An antibody Fv against a Bacillaceae HTH cro/C1-type domain protein

The starting design was an antibody Fv that sat on its target, an HTH cro/C1-type domain-containing protein from Bacillaceae, through the loops of its heavy chain. All structures and verdicts on binding here come from predictions of the interface, with no experiment behind them.

Target sequence: MEDIIYIEIGKLIKKTRLLRNLTQQELSESINITRASIANIERGSQKISLYTLYQVAESLDVSPKSLLPEVEVLTKSQKNLNTDLDNLKERLTLKELEWVYQIKKKTENEGGLKDENKKEDRTES

Starting design: VH: QVQLVQSGAEVKKPGSSVKVSCKASGGNLIVLEISWVRQAPGQGLEWMGRIMPKNGDTNYAQKFQGRVTITADKSTSTAYMELSSLRSEDTAVYYCARETFEQVGPNLGRVMDVWGQGTAVTVSS VL: DIQMTQSPSSLSASVGDRVTITCRASQSISNYLSWYQQKPGKAPKLLIYAASSLQSGVPSRFSGSGSGTDFTLTITSLQPEDFATYYCQQTRSEPWTFGQGTKVEIK

Backbone model:
């Protein structure tokens, strides 16, 4: 749940930034942090502080709430990860399951990937 | 806190043009997006178009394409709506409004959360 | 263009009444629907966004529901300041379009 929160916050920040036609550099300069920090925040690998979240919201001309995912969204995202693991368990031996589980644990911290100039809704399961 | 203040009422003759101003204050005015909505007497609301002042991009409702021009002056934080070839059915109150983003499920949708006070335009011989 | 049809066009109600206003879209708009309140001589005021989310500062007696094509605004205990005209608006596809309005009058 903890890592999912920052992944989903990062997605909302990225979507909003792109809708405002801002580069990561432009956003970073507006709130005086590095472009690398914006990139890490958008990926969910850097846990954004509440203060920085408010600065980002102000720079994007949105309410801070619009950058905070709803609990329903977080619950569904966690379910999707668990379901993917359960599906793999049905098809693998004990040794394979342990190996896959370690890989999945590592990739959860890197978050979602590649987007997307195009709007495309997230799948719900 | 974003505020929008519009120019005063106008009386125009058929065939002429009107240009209504909308001055913004507060918030991050660089990424501000302003749309225009009109309301004929006793009638409902009609969206006319939007501008993103940062790059000057505009979107017009097809009904007004060719007659409406929306512009912005970044130095004064003012948007303008000009409607040409006026007819009596263009008699209306013209509003500017901020379009911002709020969550719609996993995505973002536009809302109009801050409105100007309106500008009455009367078209008569 | 997506057409938005409100029902009823007007209604009369007393303070304390439960009021229900419906809005139908000509095609699916998912939850891209907002509700506005407008008093005479004033600009519209945002009440509800995303079909059911309450705008900050709006009293909890206002609620929205629905998705797809059919939406409802409910006022659970009508107050004197709630006598106004209410509009739905879709923001799924440009141009953004509004319902024709529902006038709520004192009985």

Numbering runs sequentially along each chain and follows no antibody scheme. In CDR-H1, heavy-chain N28 hydrogen-bonded to the backbone of target S59, V31 nestled among target R20, L22, L60 and D61, and E33 formed a salt bridge with target R20. In CDR-H2, heavy-chain M52 lay against target R20 and N21, while K54 paired with target E26. CDR-H3 ran from the target's D61 region across to the helical face bearing its L12, K15, T16 and L19.

Each design was made from, and compared with, the best one so far, called the parent.

1. Heavy-chain E99→M/F101→D was predicted to lower affinity for the target sharply. In the parent, these CDR-H3 residues played different parts: E99 only grazed target R20, while F101 rested against target L19, R20 and V62. The variant could not be placed reliably, so there were no new contacts to inspect. An aspartate against leucine and valine would be costly to strip of water, and methionine removed a negative charge near the arginine. Either mutation could have done the damage, and neither was kept.

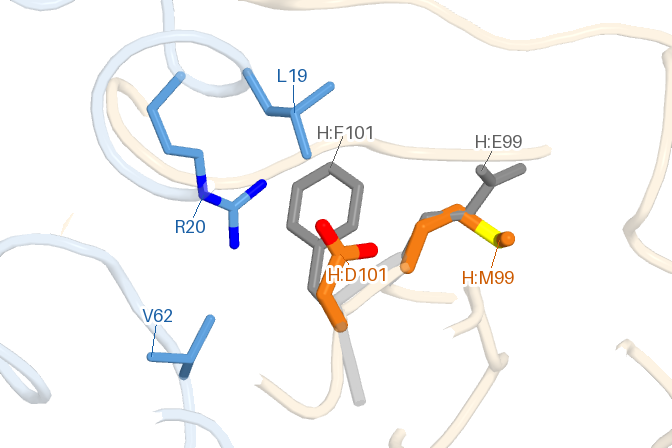
Heavy-chain E99→M/F101→D laid onto the parent's pose near target L19, R20 and V62, with old side chains gray, new ones orange and target residues blue. Each close-up shows one of several predicted models, with close polar atoms joined by dashes; a bond that most other predictions lack is treated as absent in the text.

2. The light-chain W96→F variant showed improved predicted binding. Neither the tryptophan nor the phenylalanine at this CDR-L3 position touched the target consistently, so the contacts did not explain the gain. This part of CDR-L3 commonly meets the heavy chain, and a smaller ring may have let the binding loops settle differently, though that is conjecture. The design became the parent.

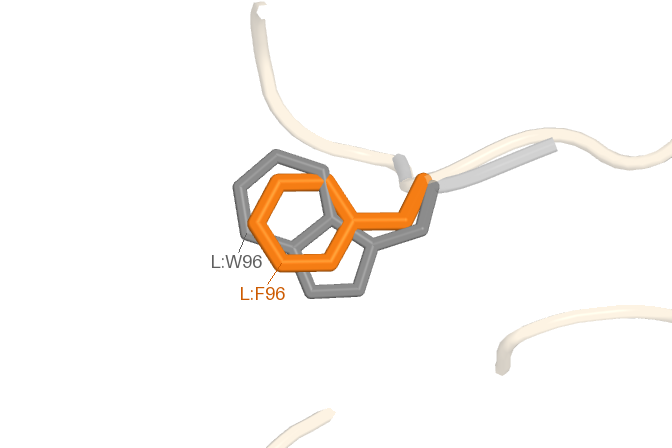
Light-chain W96→F, with no target residue near enough to be drawn.

3. With heavy-chain P106→G, modelled affinity probably stayed level with the parent's. The backbone at this CDR-H3 position had hydrogen-bonded to target K15, whereas the glycine merely brushed target K15 and V73. Neighbouring heavy-chain N107 also lost its hydrogen bond to K15. These bonds therefore seemed dispensable here, perhaps because a surface lysine is about as well served by water. The parent was retained.

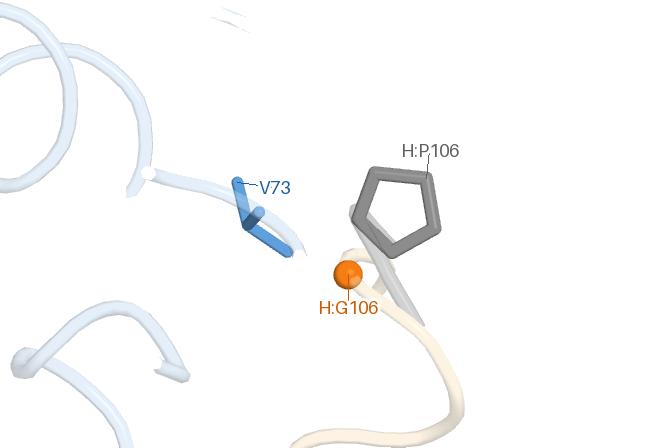
Heavy-chain P106→G beside target V73.

4. In the heavy-chain F101→L variant, the predicted grip on the target was about as strong as in the parent. Leucine covered the same target residues, L19, R20 and V62, and its backbone added a hydrogen bond to target S66. Heavy-chain E99, E102 and R110 picked up hydrogen bonds to target R20, S66 and L19 respectively, while heavy-chain L108 lost touch with target L12. The extra bonds brought no net benefit. I inferred that this spot suited a sizeable nonpolar side chain without needing an aromatic one. The parent kept its phenylalanine.

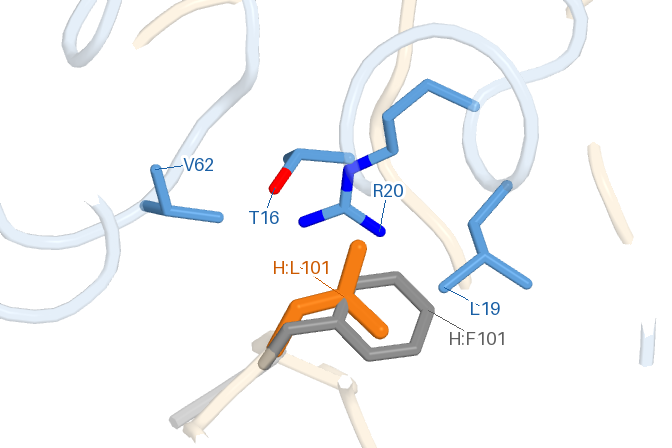
Heavy-chain F101→L among target T16, L19, R20 and V62.

5. According to the model, heavy-chain L108→P probably raised affinity. The CDR-H3 leucine had spread across target L12, K15, T16 and L19. Proline covered less of this helix, touching K15 and L19, and heavy-chain E99 gained a backbone hydrogen bond to target R20. Since the footprint at this position shrank, the benefit plausibly came from loop shape: proline restricts the backbone while still offering a nonpolar ring to the helix. The mutation was carried forward alongside light-chain F96.

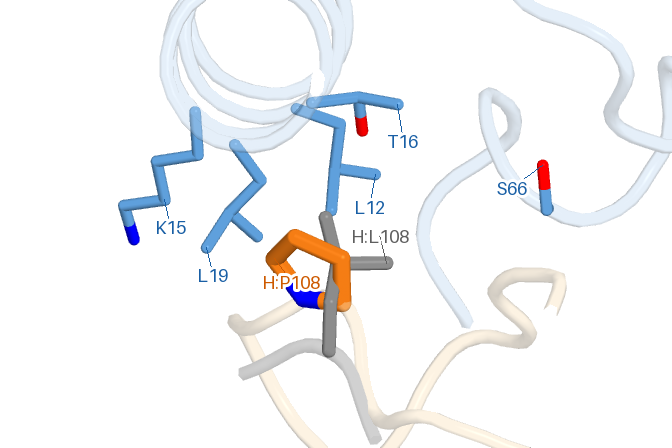
Heavy-chain L108→P with target L12, K15, T16, L19 and S66.

6. Predicted binding of the heavy-chain Q103→N variant was severely impaired. In the parent, this CDR-H3 glutamine lay against target L12 and S66 and hydrogen-bonded to the backbone of target L68 and E70. With asparagine, no dependable complex emerged. The two side chains carry the same amide and differ by one methylene, so reach was the likely issue. Backbone groups have little freedom to move toward a shortened partner. The mutation was dropped.

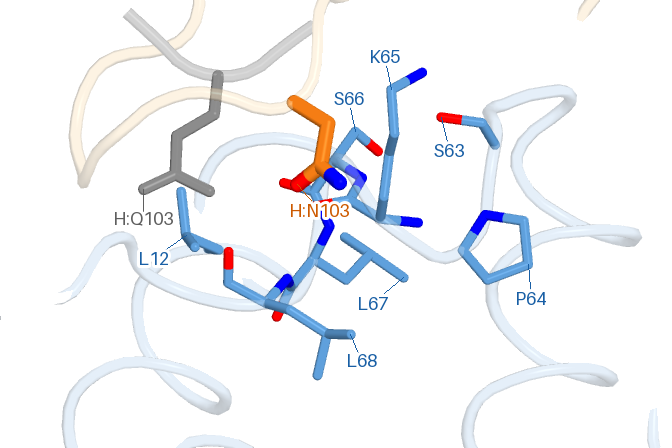
Heavy-chain Q103→N laid onto the parent's pose near target L12, K65, S66 and L68.

7. With heavy-chain E33→R, expected affinity sank far below the parent's. The CDR-H1 glutamate had formed a salt bridge with target R20, and the arginine variant found no convincing way to sit on the target. The reversal both removed that ion pair and brought a bulky positive group toward another, which probably explained the loss. Target R20 was also flanked by heavy-chain V31, M52 and F101, so it may have had little room to move aside. Glutamate stayed.

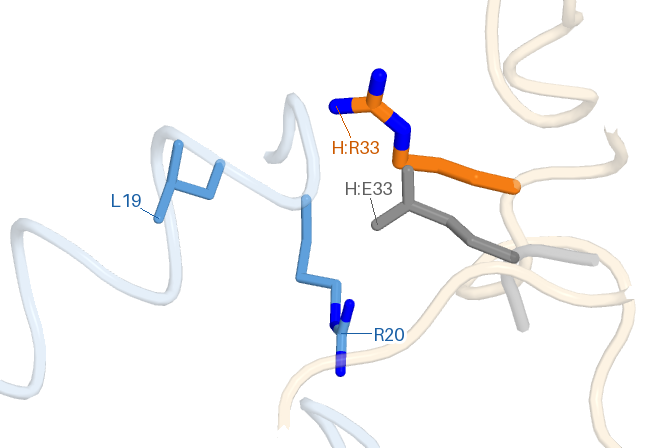
Heavy-chain E33→R near target L19 and R20.

8. In the heavy-chain N107→R variant, the computed association was much weaker than in the parent. The CDR-H3 asparagine had hydrogen-bonded to target K15, and with arginine the binding mode became uncertain. Design 3 had shed that same bond at no evident cost, so its loss alone was a poor explanation. More likely, arginine's charge or bulk was unwelcome beside the lysine. The parent was unchanged.

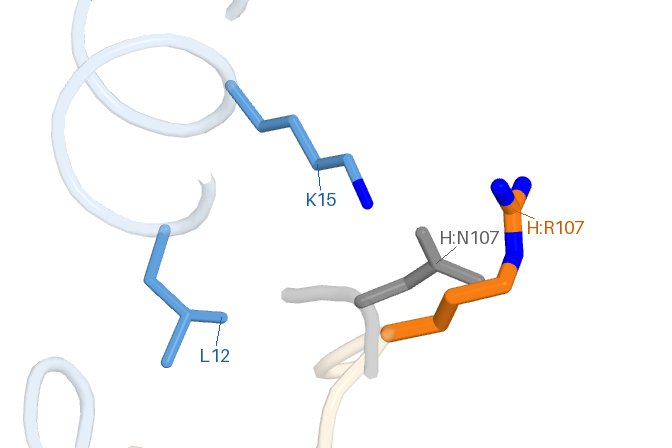
Heavy-chain N107→R laid onto the parent's pose near target L12 and K15.

9. Heavy-chain P53→F/P106→G probably boosted affinity, by the model's estimate. Position 53 in CDR-H2 had no lasting contact with the target as either residue, but adjacent heavy-chain K54 now leaned against target N21. Glycine 106 again gave up the backbone hydrogen bond to target K15, only skimming target L12, K15 and V73. P106→G had been neutral in design 3, which hinted that F53 helped by adjusting CDR-H2. However, that earlier parent lacked heavy-chain P108, and P53→F was never tried alone, so the credit belonged to the pair. Both mutations were carried forward.

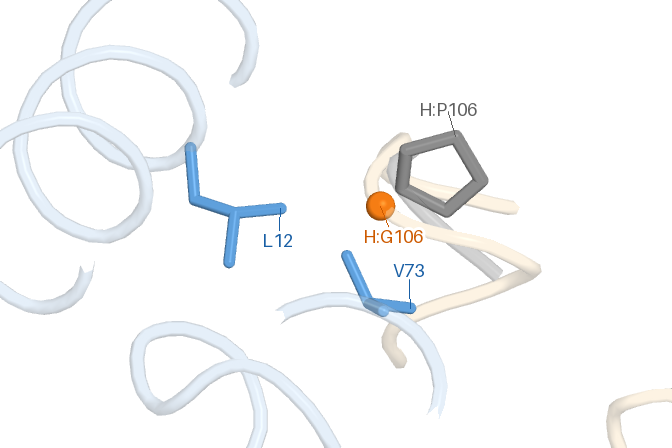
Heavy-chain P106→G beside target L12 and V73.

10. The heavy-chain R98→N/T100→F variant was heavily impaired in predicted binding. In the parent, both CDR-H3 residues engaged target D61, R98 through a salt bridge and T100 through a hydrogen bond to its backbone. Asparagine made no persistent contact, and phenylalanine lay across target D61, V62 and S63 without the hydrogen bond. Heavy-chain N28 and Q103 gained contact with target D61 and S66 respectively, while heavy-chain V31 lost target L60. Nonpolar coverage seemed a poor substitute for polar partners around an aspartate, although the cost could not be divided between the mutations. Both were discarded.

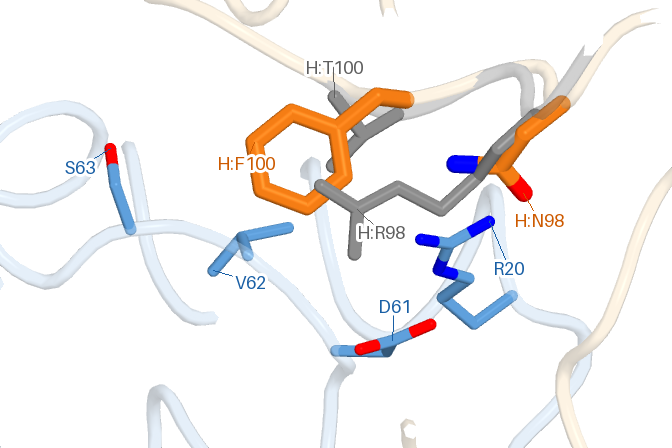
Heavy-chain R98→N/T100→F with target R20, D61, V62 and S63.

11. On reverting with heavy-chain P108→L, modelled affinity fell below the parent's. Proline had been touching target K15, T16 and L19. Leucine kept those and reached target L12 too, and heavy-chain G106 gained a backbone hydrogen bond to target K15. As in design 5, the residue with the smaller footprint fared better, now in a different background. That strengthened the inference that proline acted through loop conformation, and it was retained.

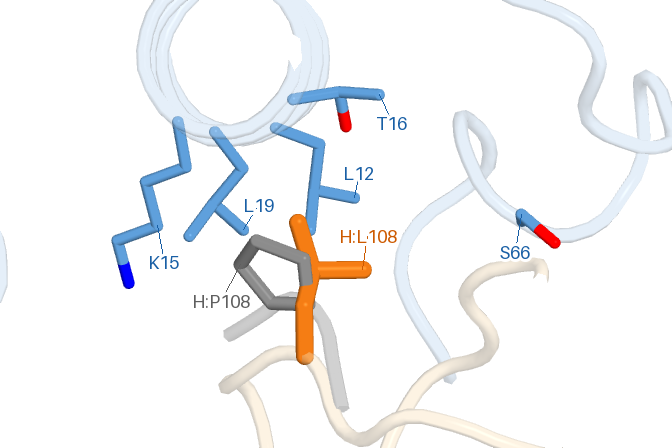
Heavy-chain P108→L with target L12, K15, T16, L19 and S66.

12. In the heavy-chain G105→N variant, predicted binding was about as tight as in the parent. Glycine and asparagine each made only glancing contact with target V73. This part of CDR-H3 apparently lay at the rim of the interface, with room for a small polar side chain but little for it to do. The mutation was not adopted.

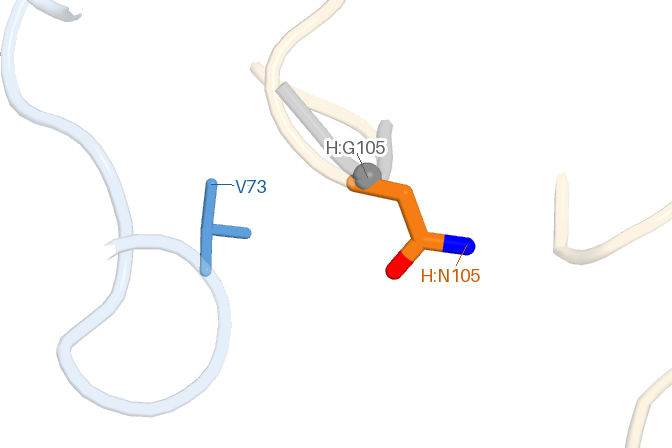
Heavy-chain G105→N beside target V73.

13. Heavy-chain E102→G was predicted to reduce affinity greatly. The CDR-H3 glutamate had hydrogen-bonded to target S63 and formed a salt bridge with target K65, whereas glycine offered just a backbone hydrogen bond to target S66. Heavy-chain V104 moved against target L12 and K15, while heavy-chain Q103 lost target L12 and its bond to the backbone of target L68. Heavy-chain K54 also lost its close fit against target N21. Removing the carboxylate and loosening the backbone probably let the loop slip, disturbing the neighbouring glutamine as well. Glutamate was kept.

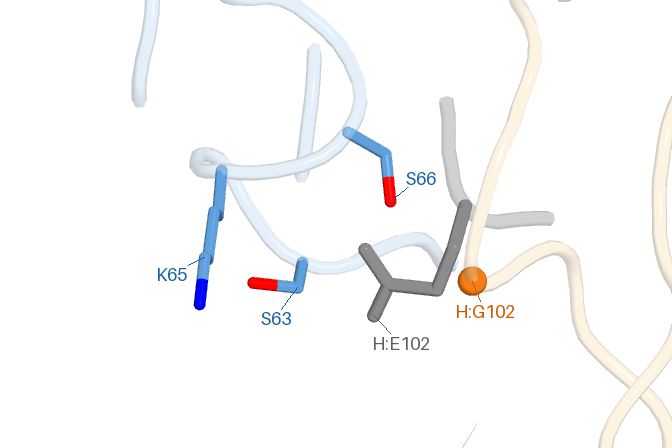
Heavy-chain E102→G near target S63, K65 and S66.

14. Predicted binding of the heavy-chain V31→F variant was impaired. At this CDR-H1 position, phenylalanine touched the same target residues as valine: R20, L22, L60 and D61. Around it, heavy-chain N28 lost its hydrogen bond to the backbone of target S59, and heavy-chain M52 and K54 lost their respective contact and hydrogen bond with target N21. New contacts from heavy-chain N28 to target D61, heavy-chain Q103 to target S66 and light-chain Y49 to target K65 did not compensate. The ring was probably too large for the niche and displaced the neighbouring loops, so valine stayed.

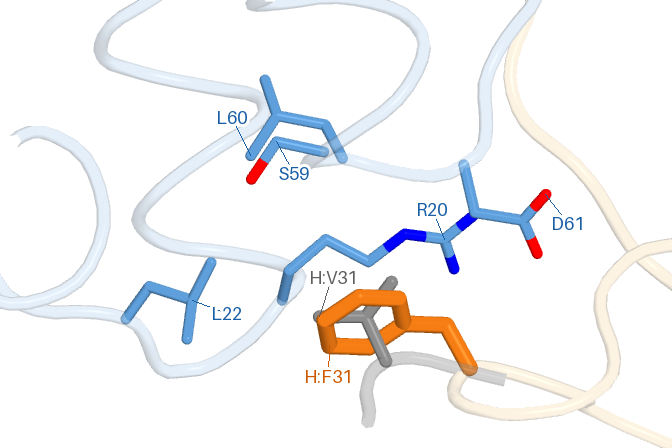
Heavy-chain V31→F among target R20, L22, S59, L60 and D61.

The best design overall was design 9, carrying heavy-chain P53→F/P106→G/L108→P and light-chain W96→F. Its interface was modelled with confidence, and its predicted binding was far better than the starting design's.

Final design: VH: QVQLVQSGAEVKKPGSSVKVSCKASGGNLIVLEISWVRQAPGQGLEWMGRIMFKNGDTNYAQKFQGRVTITADKSTSTAYMELSSLRSEDTAVYYCARETFEQVGGNPGRVMDVWGQGTAVTVSS VL: DIQMTQSPSSLSASVGDRVTITCRASQSISNYLSWYQQKPGKAPKLLIYAASSLQSGVPSRFSGSGSGTDFTLTITSLQPEDFATYYCQQTRSEPFTFGQGTKVEIK

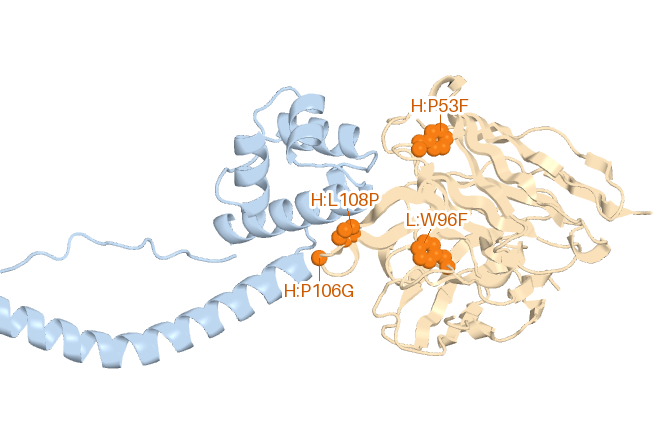
The final complex, with the target pale blue, the binder pale orange and side chains that differ from the start as orange spheres.

For this target, the predictions favored matched polar partners on the heavy chain: glutamate at 33 for target R20, glutamate at 102 for target S63 and K65, and the full reach of glutamine at 103 for the target backbone at L68 and E70. Arginine 98 and threonine 100 were favored as a pair at target D61. Heavy-chain N28 and K54 also held target S59 and E26, but were never varied.

Among the nonpolar heavy-chain positions, the predictions favored compact valine over phenylalanine at 31, phenylalanine or leucine at 101, and proline over leucine at 108, against the target's K15 to L19 helical face. Heavy-chain 105 and 106 tolerated the substitutions tried. Light-chain F96 and the heavy-chain F53/G106 pair helped with little or no direct contact. The changes to avoid were arginine at heavy-chain 33 or 107, facing target R20 or K15, shortening the side chains at 102 or 103, and adding bulk at 31. Extra contacts alone were no guide to better predicted binding.